Researcher: The target is the ribonuclease P protein component of Oleidesulfovibrio alaskensis: MLARPSRLTRRPDYVACYNTGRRYFSKHFIVFALEREGAAPVWRYGLAVSRKVGDAVRRNRTKRVLREFFRLYQDDMPGGMDLVVVPKRRLDPRRVTLDLAVQELLPLMREIRDSLCREANDGTP

The starting design is a 65-residue minibinder: QVYVPLSTFARIADNIEAQGDPVAAAVLRRRAHEITEYISIAEVTGFLVDIFDEAERERRRRAAQ

Co-folded model of the target and the binder:
């Protein structure tokens, strides 16, 4: 039975990620990652697609692709995190595909997880 | 609709700098004055995207000397 990943639905949670979260970059995306204290290894995600990236139809398609990414790769996400994914202006919404999301976001999720382990363990490389 | 006070951008810039990105922090501090009233989270998102795009261009310019 597949669990559904929890979504950030409240705008103050997005602001917290922008204010305090760490930033991770790919060619076409920014990910804001904020560690949640005291939570079980539950992660949540938010999608923030600027009006500057495209019209409503294109923005909604972009969100749909990103929701599918998180649904399919939920076992790869860093636990205990709030994650906000923001497409950059250089992203052509017509080029947004699941393959693009996997190519760019999956390595960032692994980097975020590695960053948590380093911080928790003193991170002596 | 969530309104973001101007003091939030100062805290964001401080956090960016503390996390090792002084170029992006400087760009944000210079441009925070462009936001003169409460704005929506979507507008904040777009503004931050522009800040990081500008910082990326500046870093590339500096690396190329």
């Amino acid at each position: 039975m597949l669990a559904r990943p929890s979504r950030l639905t409240r705008r103050p949670d997005y602001v917290a990620c922008y204010n305090t979260g760490r930033r991770y970059f790919s060619k076409h995306f920014i990910v804001f990652a904020l560690e949640r204290e005291g939570a079980a290894p539950v992660w949540r995600y938010g999608l923030a697609v600027s009006r500057k990236v495209g019209d409503a139809v294109r923005r909604n398609r972009t969100k749909r692709v990103l929701r599918e990414f998180f649904r399919l790769y939920q076992d790869d996400m860093p636990g205990g995190m709030d994650l906000v994914v923001v497409p950059k202006r250089r992203l052509d919404p017509r080029r947004v595909t699941l393959d693009l999301a996997v190519q760019e976001l999956l390595p960032l999720m692994r980097e975020i997880r590695d960053s948590l382990c380093r911080e928790a363990n003193d991170g002596t490389p | 609709q969530v309104y973001v006070p101007l003091s939030t951008f100062a805290r964001i810039a401080d956090n960016i700098e503390a996390q090792g990105d002084p170029v992006a922090a400087a760009v944000l501090r210079r441009r925070a004055h462009e936001i003169t009233e409460y704005i929506s989270i979507a507008e904040v998102t777009g503004f931050l995207v522009d800040i990081f795009d500008e910082a990326e261009r500046e870093r590339r310019r500096r690396a190329a000397q």

What is the site like?

Modeller: The target offers an aromatic and aliphatic patch, including Tyr14, Tyr18, Phe32, Ala48, Val84 and Val86, bordered by Ser50 and many arginines and lysines. The binder meets it mainly through helices 1 and 3. All structures and binding outcomes here are computed, not measured.

Researcher: In helix 3, binder Thr45 hydrogen-bonds to target Tyr18 and touches Ala48 and Val86. True or false: threonine 45 to phenylalanine would outperform the start.

Modeller: True, predicted binding is far better, making this the best design so far. The ring contacts target Tyr14, Tyr18, Phe32, Ala48, Val84 and Val86, probably filling a hydrophobic pocket that threonine cannot. Binder Ala42 and Glu43 also gain contacts.

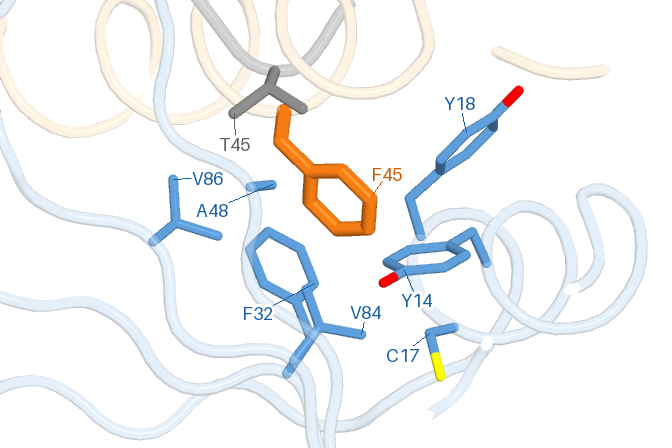
Threonine 45 (gray, old) to phenylalanine (orange, new), with target residues including Tyr14, Tyr18 and Phe32 in blue. These views use one predicted model apiece and draw its polar contacts as dashes; the text counts only contacts that most of the models share.

Researcher: Next come tyrosine 38 to tryptophan and isoleucine 39 to proline, at loop positions without lasting contacts, plus phenylalanine 45 to proline in that pocket. How well does this candidate bind?

Modeller: Far less well, the model predicts. The loop residues stay unengaged, and Pro45 retains only target Tyr18, Ala48 and Val86. Proline may underfill the pocket and strain the helix, though its effect is not isolated.

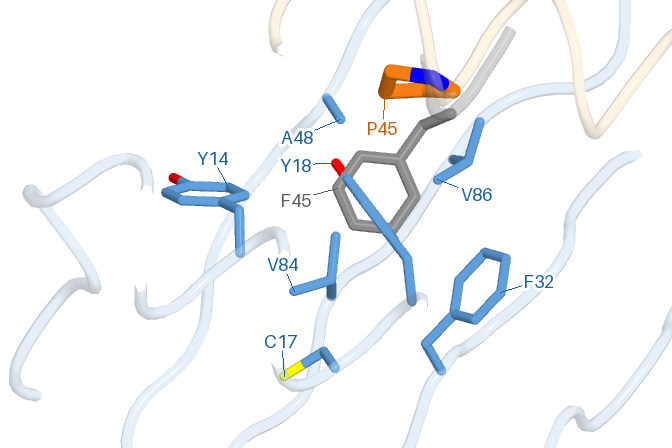
Phenylalanine 45 to proline, beside target Tyr18, Ala48 and Val86.

Researcher: Binder Glu43, in helix 3, hydrogen-bonds to target Ser50 and the Arg51 backbone. Would binding suffer with glutamate 43 to aspartate?

Modeller: No, it is expected to hold steady, so Glu43 stays. The shorter acid keeps the Ser50 bond, which may be enough.

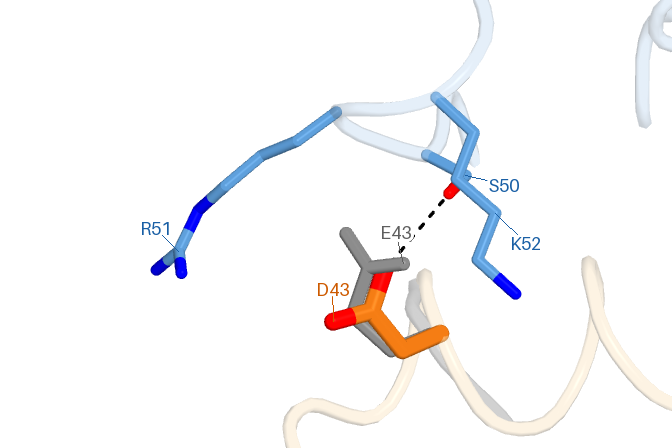
Glutamate 43 to aspartate, near target Ser50 and Arg51.

Researcher: At that same hydrogen-bonding position, true or false: glutamate 43 to isoleucine would beat the best design so far.

Modeller: False, it is predicted to underperform. Isoleucine finds no stable partner, presumably because its side chain cannot hydrogen-bond. Binder Ala42 also loses target Ala48, and binder Asp50 its salt bridge to Lys52.

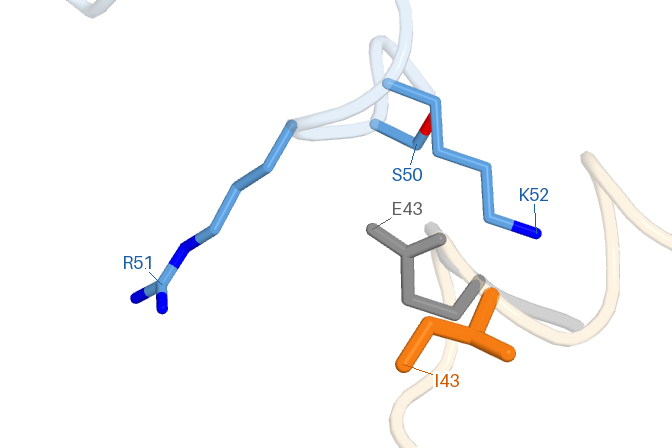
Glutamate 43 to isoleucine, near target Ser50 and Lys52.

Researcher: Binder Phe45 fills the pocket around target Tyr18 and Phe32. How is binding after phenylalanine 45 to glutamine?

Modeller: Far worse in the prediction, and the binder cannot be placed reliably. This lone change suggests that a polar amide is a poor substitute for the buried ring.

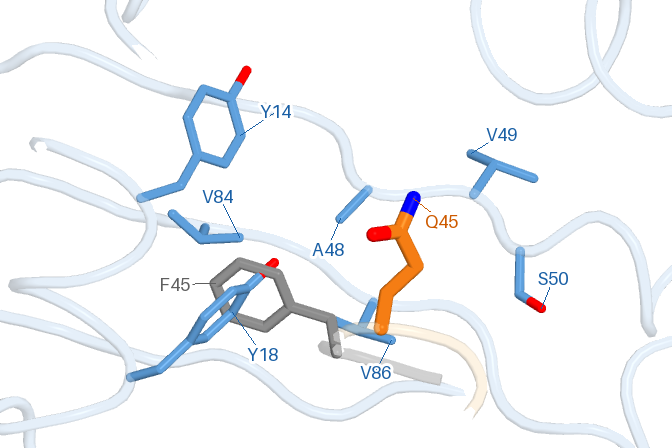
Phenylalanine 45 to glutamine, with target Tyr14, Tyr18 and Val86.

Researcher: Binder Ile16 grazes target Arg23, Val44 rests against target Tyr18, and Asp50 pairs with target Lys52 and Arg89. Would isoleucine 16 to tyrosine, valine 44 to phenylalanine and aspartate 50 to glutamine hurt binding?

Modeller: No, modelled binding holds, and the changes are not kept. Tyr16 bonds to the target's Tyr18 backbone and leans on Arg23, which gains a salt bridge to binder Asp21. Phe44 still meets Tyr18. The gains may offset the salt bridges that Gln50 cannot make.

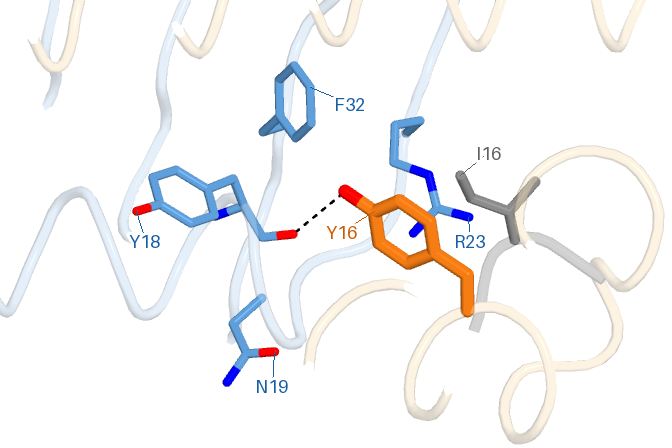
Isoleucine 16 to tyrosine, beside target Tyr18 and Arg23.

Researcher: Take glutamate 37 to arginine and serine 40 to aspartate, both at unengaged loop positions, with glutamate 43 to aspartate beside target Ser50 and Arg51. True or false: this candidate would come out ahead.

Modeller: False, the prediction is a tie, so nothing carries forward. Asp43 keeps the Ser50 bond and forms a salt bridge with Arg51, perhaps replacing the lost backbone bond. Neither loop residue engages.

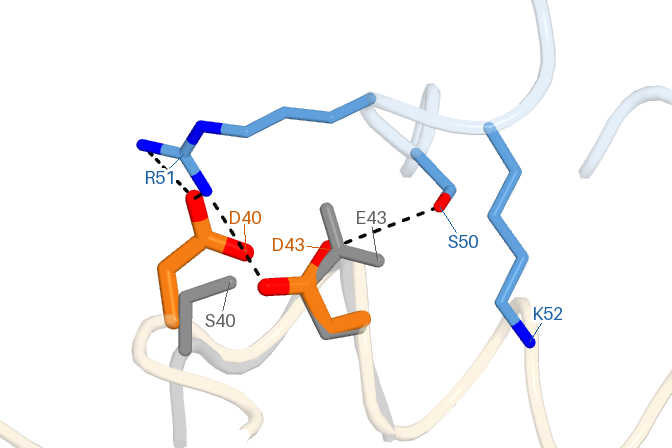
Glutamate 43 to aspartate and serine 40 to aspartate, near target Ser50 and Arg51.

Researcher: Binder Gly46, in helix 3, just brushes target Ser50. How does glycine 46 to aspartate fare?

Modeller: Predicted binding is about the same, and glycine stays. Asp46 contacts target Ser50 and pairs with Lys52, but binder Glu43 loses its hydrogen bonds, so one polar contact seems to displace another.

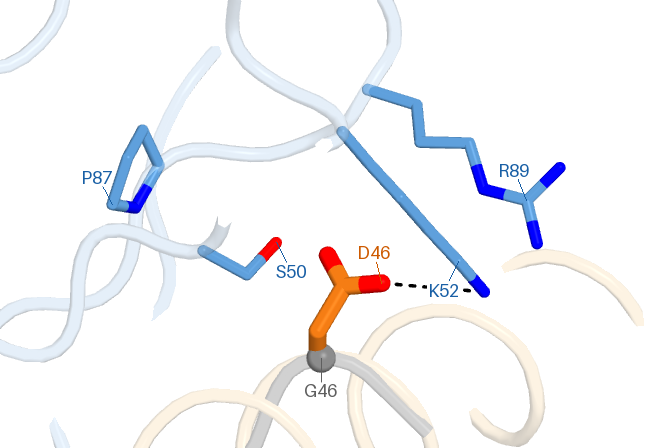
Glycine 46 to aspartate, near target Ser50 and Lys52.

Researcher: Binder Glu37 has no regular partner, and Asp53, in helix 3, only skims target Lys88. Would binding suffer with glutamate 37 to aspartate and aspartate 53 to glutamate?

Modeller: No, it is predicted to improve, and this becomes the best design so far. Glu53 lies against target Lys88 and forms salt bridges with it and Arg90, while Asp37 stays unengaged. The longer reach is a plausible cause, though neither change appears alone.

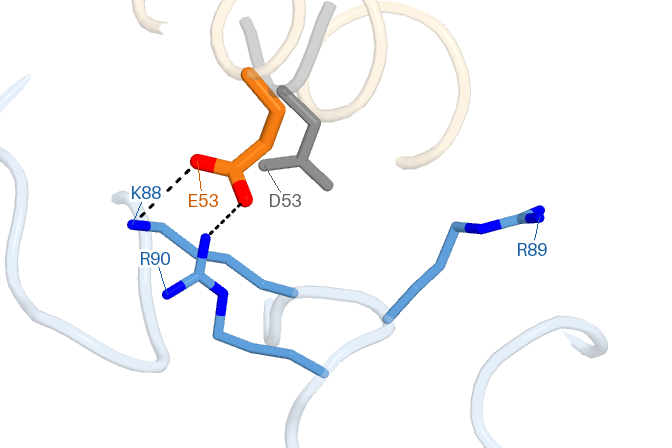
Aspartate 53 to glutamate, beside target Lys88 and Arg90.

Researcher: Binder Ile12 touches target Tyr18 and Asn19, while binder Phe45 and Leu48 share Tyr18 and Phe32. True or false: isoleucine 12 to glutamate, phenylalanine 45 to glutamine and leucine 48 to lysine would improve binding.

Modeller: False, computed binding is far worse, with no dependable placement. Three polar or charged groups probably suit this hydrophobic patch poorly.

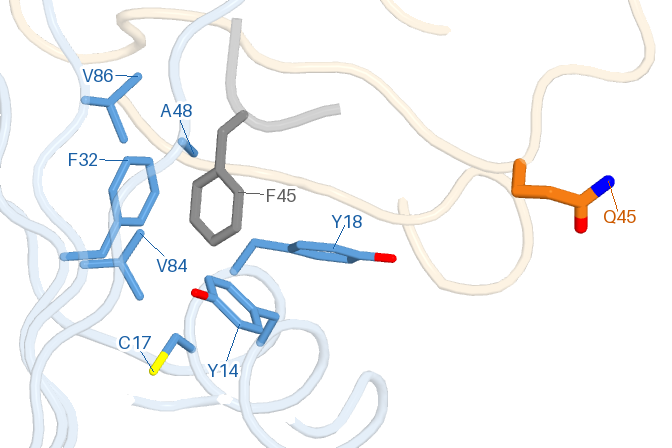
Phenylalanine 45 to glutamine, overlaid on the earlier design's pose, with target Tyr18 and Phe32.

Researcher: Binder Gln1 makes a backbone hydrogen bond to target Arg11, Glu43 holds target Ser50 and Arg51, and Val49 touches target Ile30, Val86 and Lys88. How is binding after glutamine 1 to arginine, glutamate 43 to tryptophan and valine 49 to phenylalanine?

Modeller: It is predicted to be far weaker. Phe49 adds target Phe29 and Pro87, but Arg1 only grazes Arg11, and Trp43 only target Arg89. The lost polar contacts may outweigh the added packing.

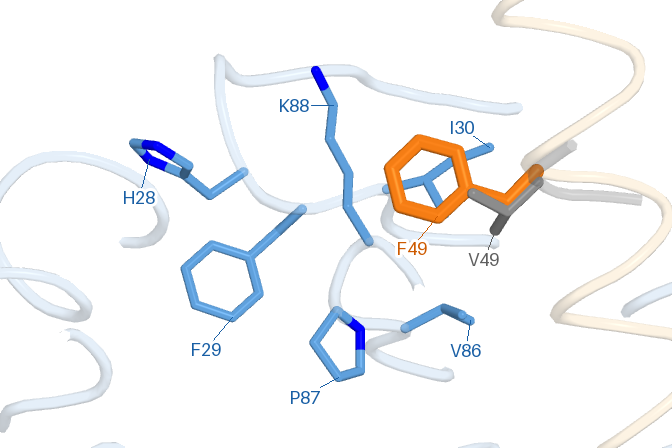
Valine 49 to phenylalanine, among target Phe29, Ile30 and Pro87.

Researcher: Binder Thr36 sits in a loop without steady target contact. Would threonine 36 to serine hurt?

Modeller: No, expected binding holds steady, and threonine stays. Serine is equally unengaged, which probably explains the tie.

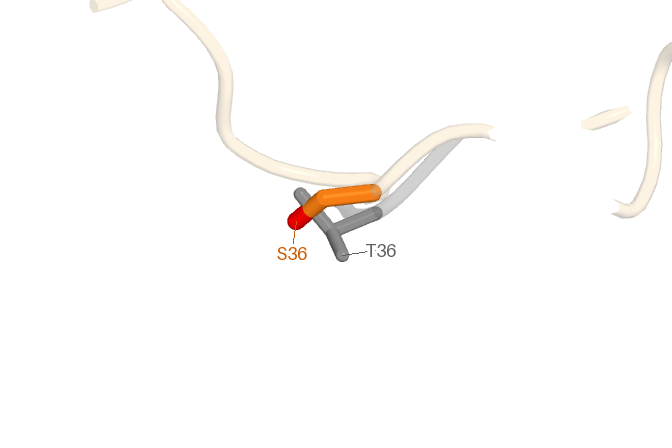
Threonine 36 to serine, with no target residue close enough to draw.

Researcher: Binder Ile16 skims target Arg23, Ala42 meets target Ala48, and Leu48 touches target Tyr18 and Phe32. True or false: isoleucine 16 to arginine, alanine 42 to leucine and leucine 48 to valine would outperform the best design so far.

Modeller: False, it is predicted to fall far behind, and its position is uncertain. Charge repulsion at 16, crowding at 42 and lost packing at 48 are all possible, but cannot be separated.

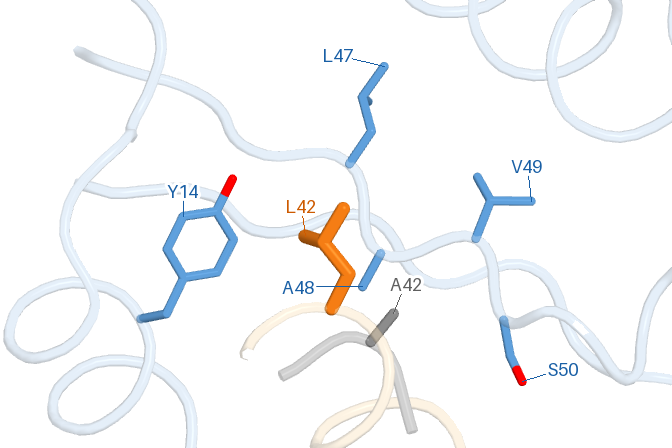
Alanine 42 to leucine, near target Tyr14 and Ala48.

Researcher: Binder Asn15 bonds to the target's Asn19 backbone, Phe45 fills the pocket, and Asp50 bridges target Lys52 and Arg89. How is binding after asparagine 15 to tyrosine, phenylalanine 45 to valine and aspartate 50 to tryptophan?

Modeller: Far poorer in the model, which settles on no trustworthy arrangement. Removing both the ring and the acid is a likely reason.

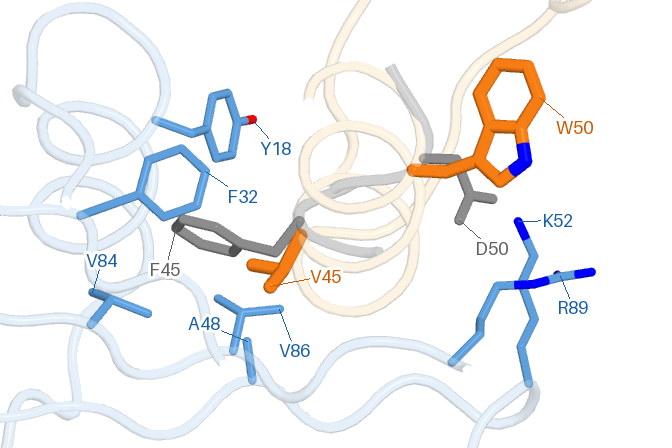
Phenylalanine 45 to valine and aspartate 50 to tryptophan, overlaid on the earlier design's pose, with target Tyr18, Lys52 and Arg89.

Researcher: Consider glutamine 1 to asparagine, glutamate 43 to glutamine and phenylalanine 45 to isoleucine, at the contacts with target Arg11, Ser50 and Arg51, and the pocket. Would binding suffer?

Modeller: Yes, predicted binding drops sharply. Asn1 and Gln43 disengage, and Ile45 reaches only target Tyr18, Ala48 and Val86. Packing against target Phe32 and Lys88 thins elsewhere too. Hydrophobicity alone may not suffice at 45, though all three changes could contribute.

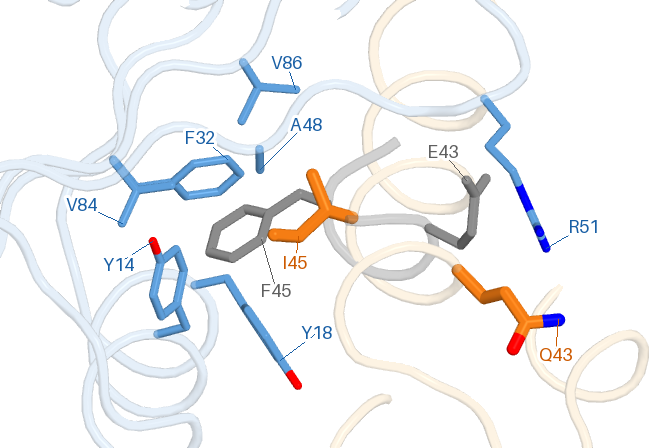
Phenylalanine 45 to isoleucine and glutamate 43 to glutamine, with target Tyr18, Phe32 and Arg51.

Researcher: Alanine 32 to proline in helix 2, aspartate 37 to tyrosine in the loop and arginine 62 to leucine in helix 3 all replace residues without lasting target contacts. True or false: this candidate would bind better.

Modeller: False, the model gives a tie, probably because the new residues also stay off the target. None is kept.

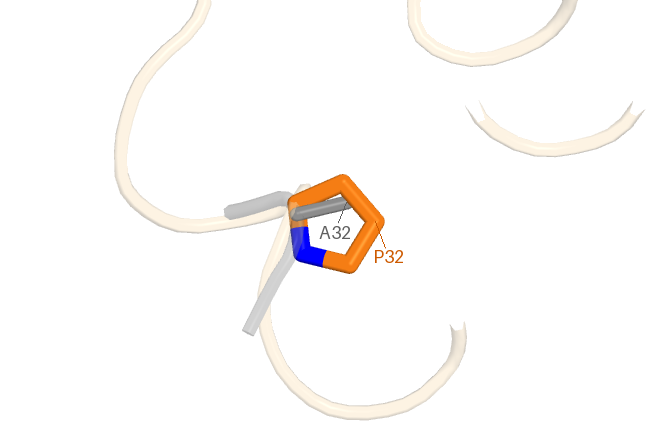
Alanine 32 to proline, with no target residue near enough to show.

Researcher: Binder Leu6, in helix 1, and Ile39 lack stable target partners, while Glu43 holds target Ser50 and Arg51. Would leucine 6 to proline, isoleucine 39 to proline and glutamate 43 to aspartate weaken binding?

Modeller: No, predicted binding improves, and all three are kept. Pro6 stays unengaged, Pro39 brushes Arg51, Asp43 keeps only the Ser50 bond, and binder Ile41 gains target Tyr18. These contacts do not clearly explain the gain. Asp43 alone ties in an earlier design, so the prolines may help by stiffening the backbone.

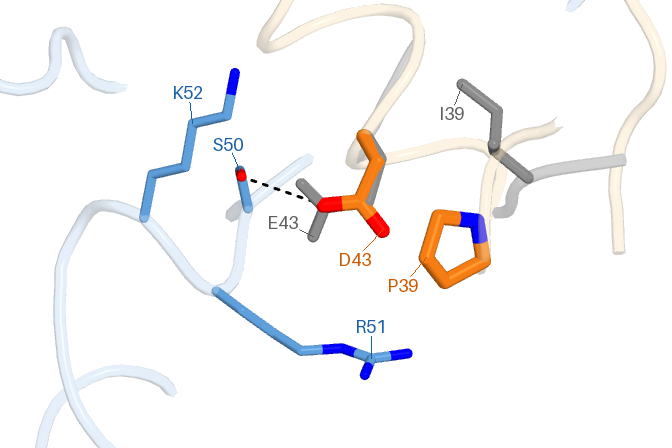
Glutamate 43 to aspartate and isoleucine 39 to proline, near target Ser50 and Arg51.

Researcher: Which design is best overall?

Modeller: That last candidate, with Pro6, Asp37, Pro39, Asp43, Phe45 and Glu53, is predicted to bind far better than the start: QVYVPPSTFARIADNIEAQGDPVAAAVLRRRAHEITDYPSIADVFGFLVDIFEEAERERRRRAAQ

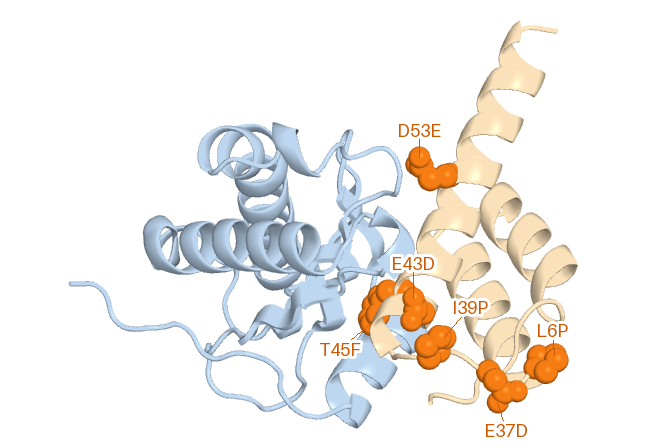
The final complex, with the target pale blue, the binder pale orange and side chains that differ from the start as orange spheres.

Researcher: What does this target want from a binder?

Modeller: The predictions favor phenylalanine at binder position 45, within a hydrophobic face of Ile12, Ile41, Ala42, Val44, Leu48, Val49 and Phe52. Around it they favor acids: either length at 43 for target Ser50, aspartate at 50 for Lys52 and Arg89, and probably glutamate at 53 for Lys88 and Arg90. They disfavor smaller or polar residues at 45 and hydrophobic ones at 43. Charges at 12 and 48 and bulk at 42 also look risky, though that evidence comes only from combined changes.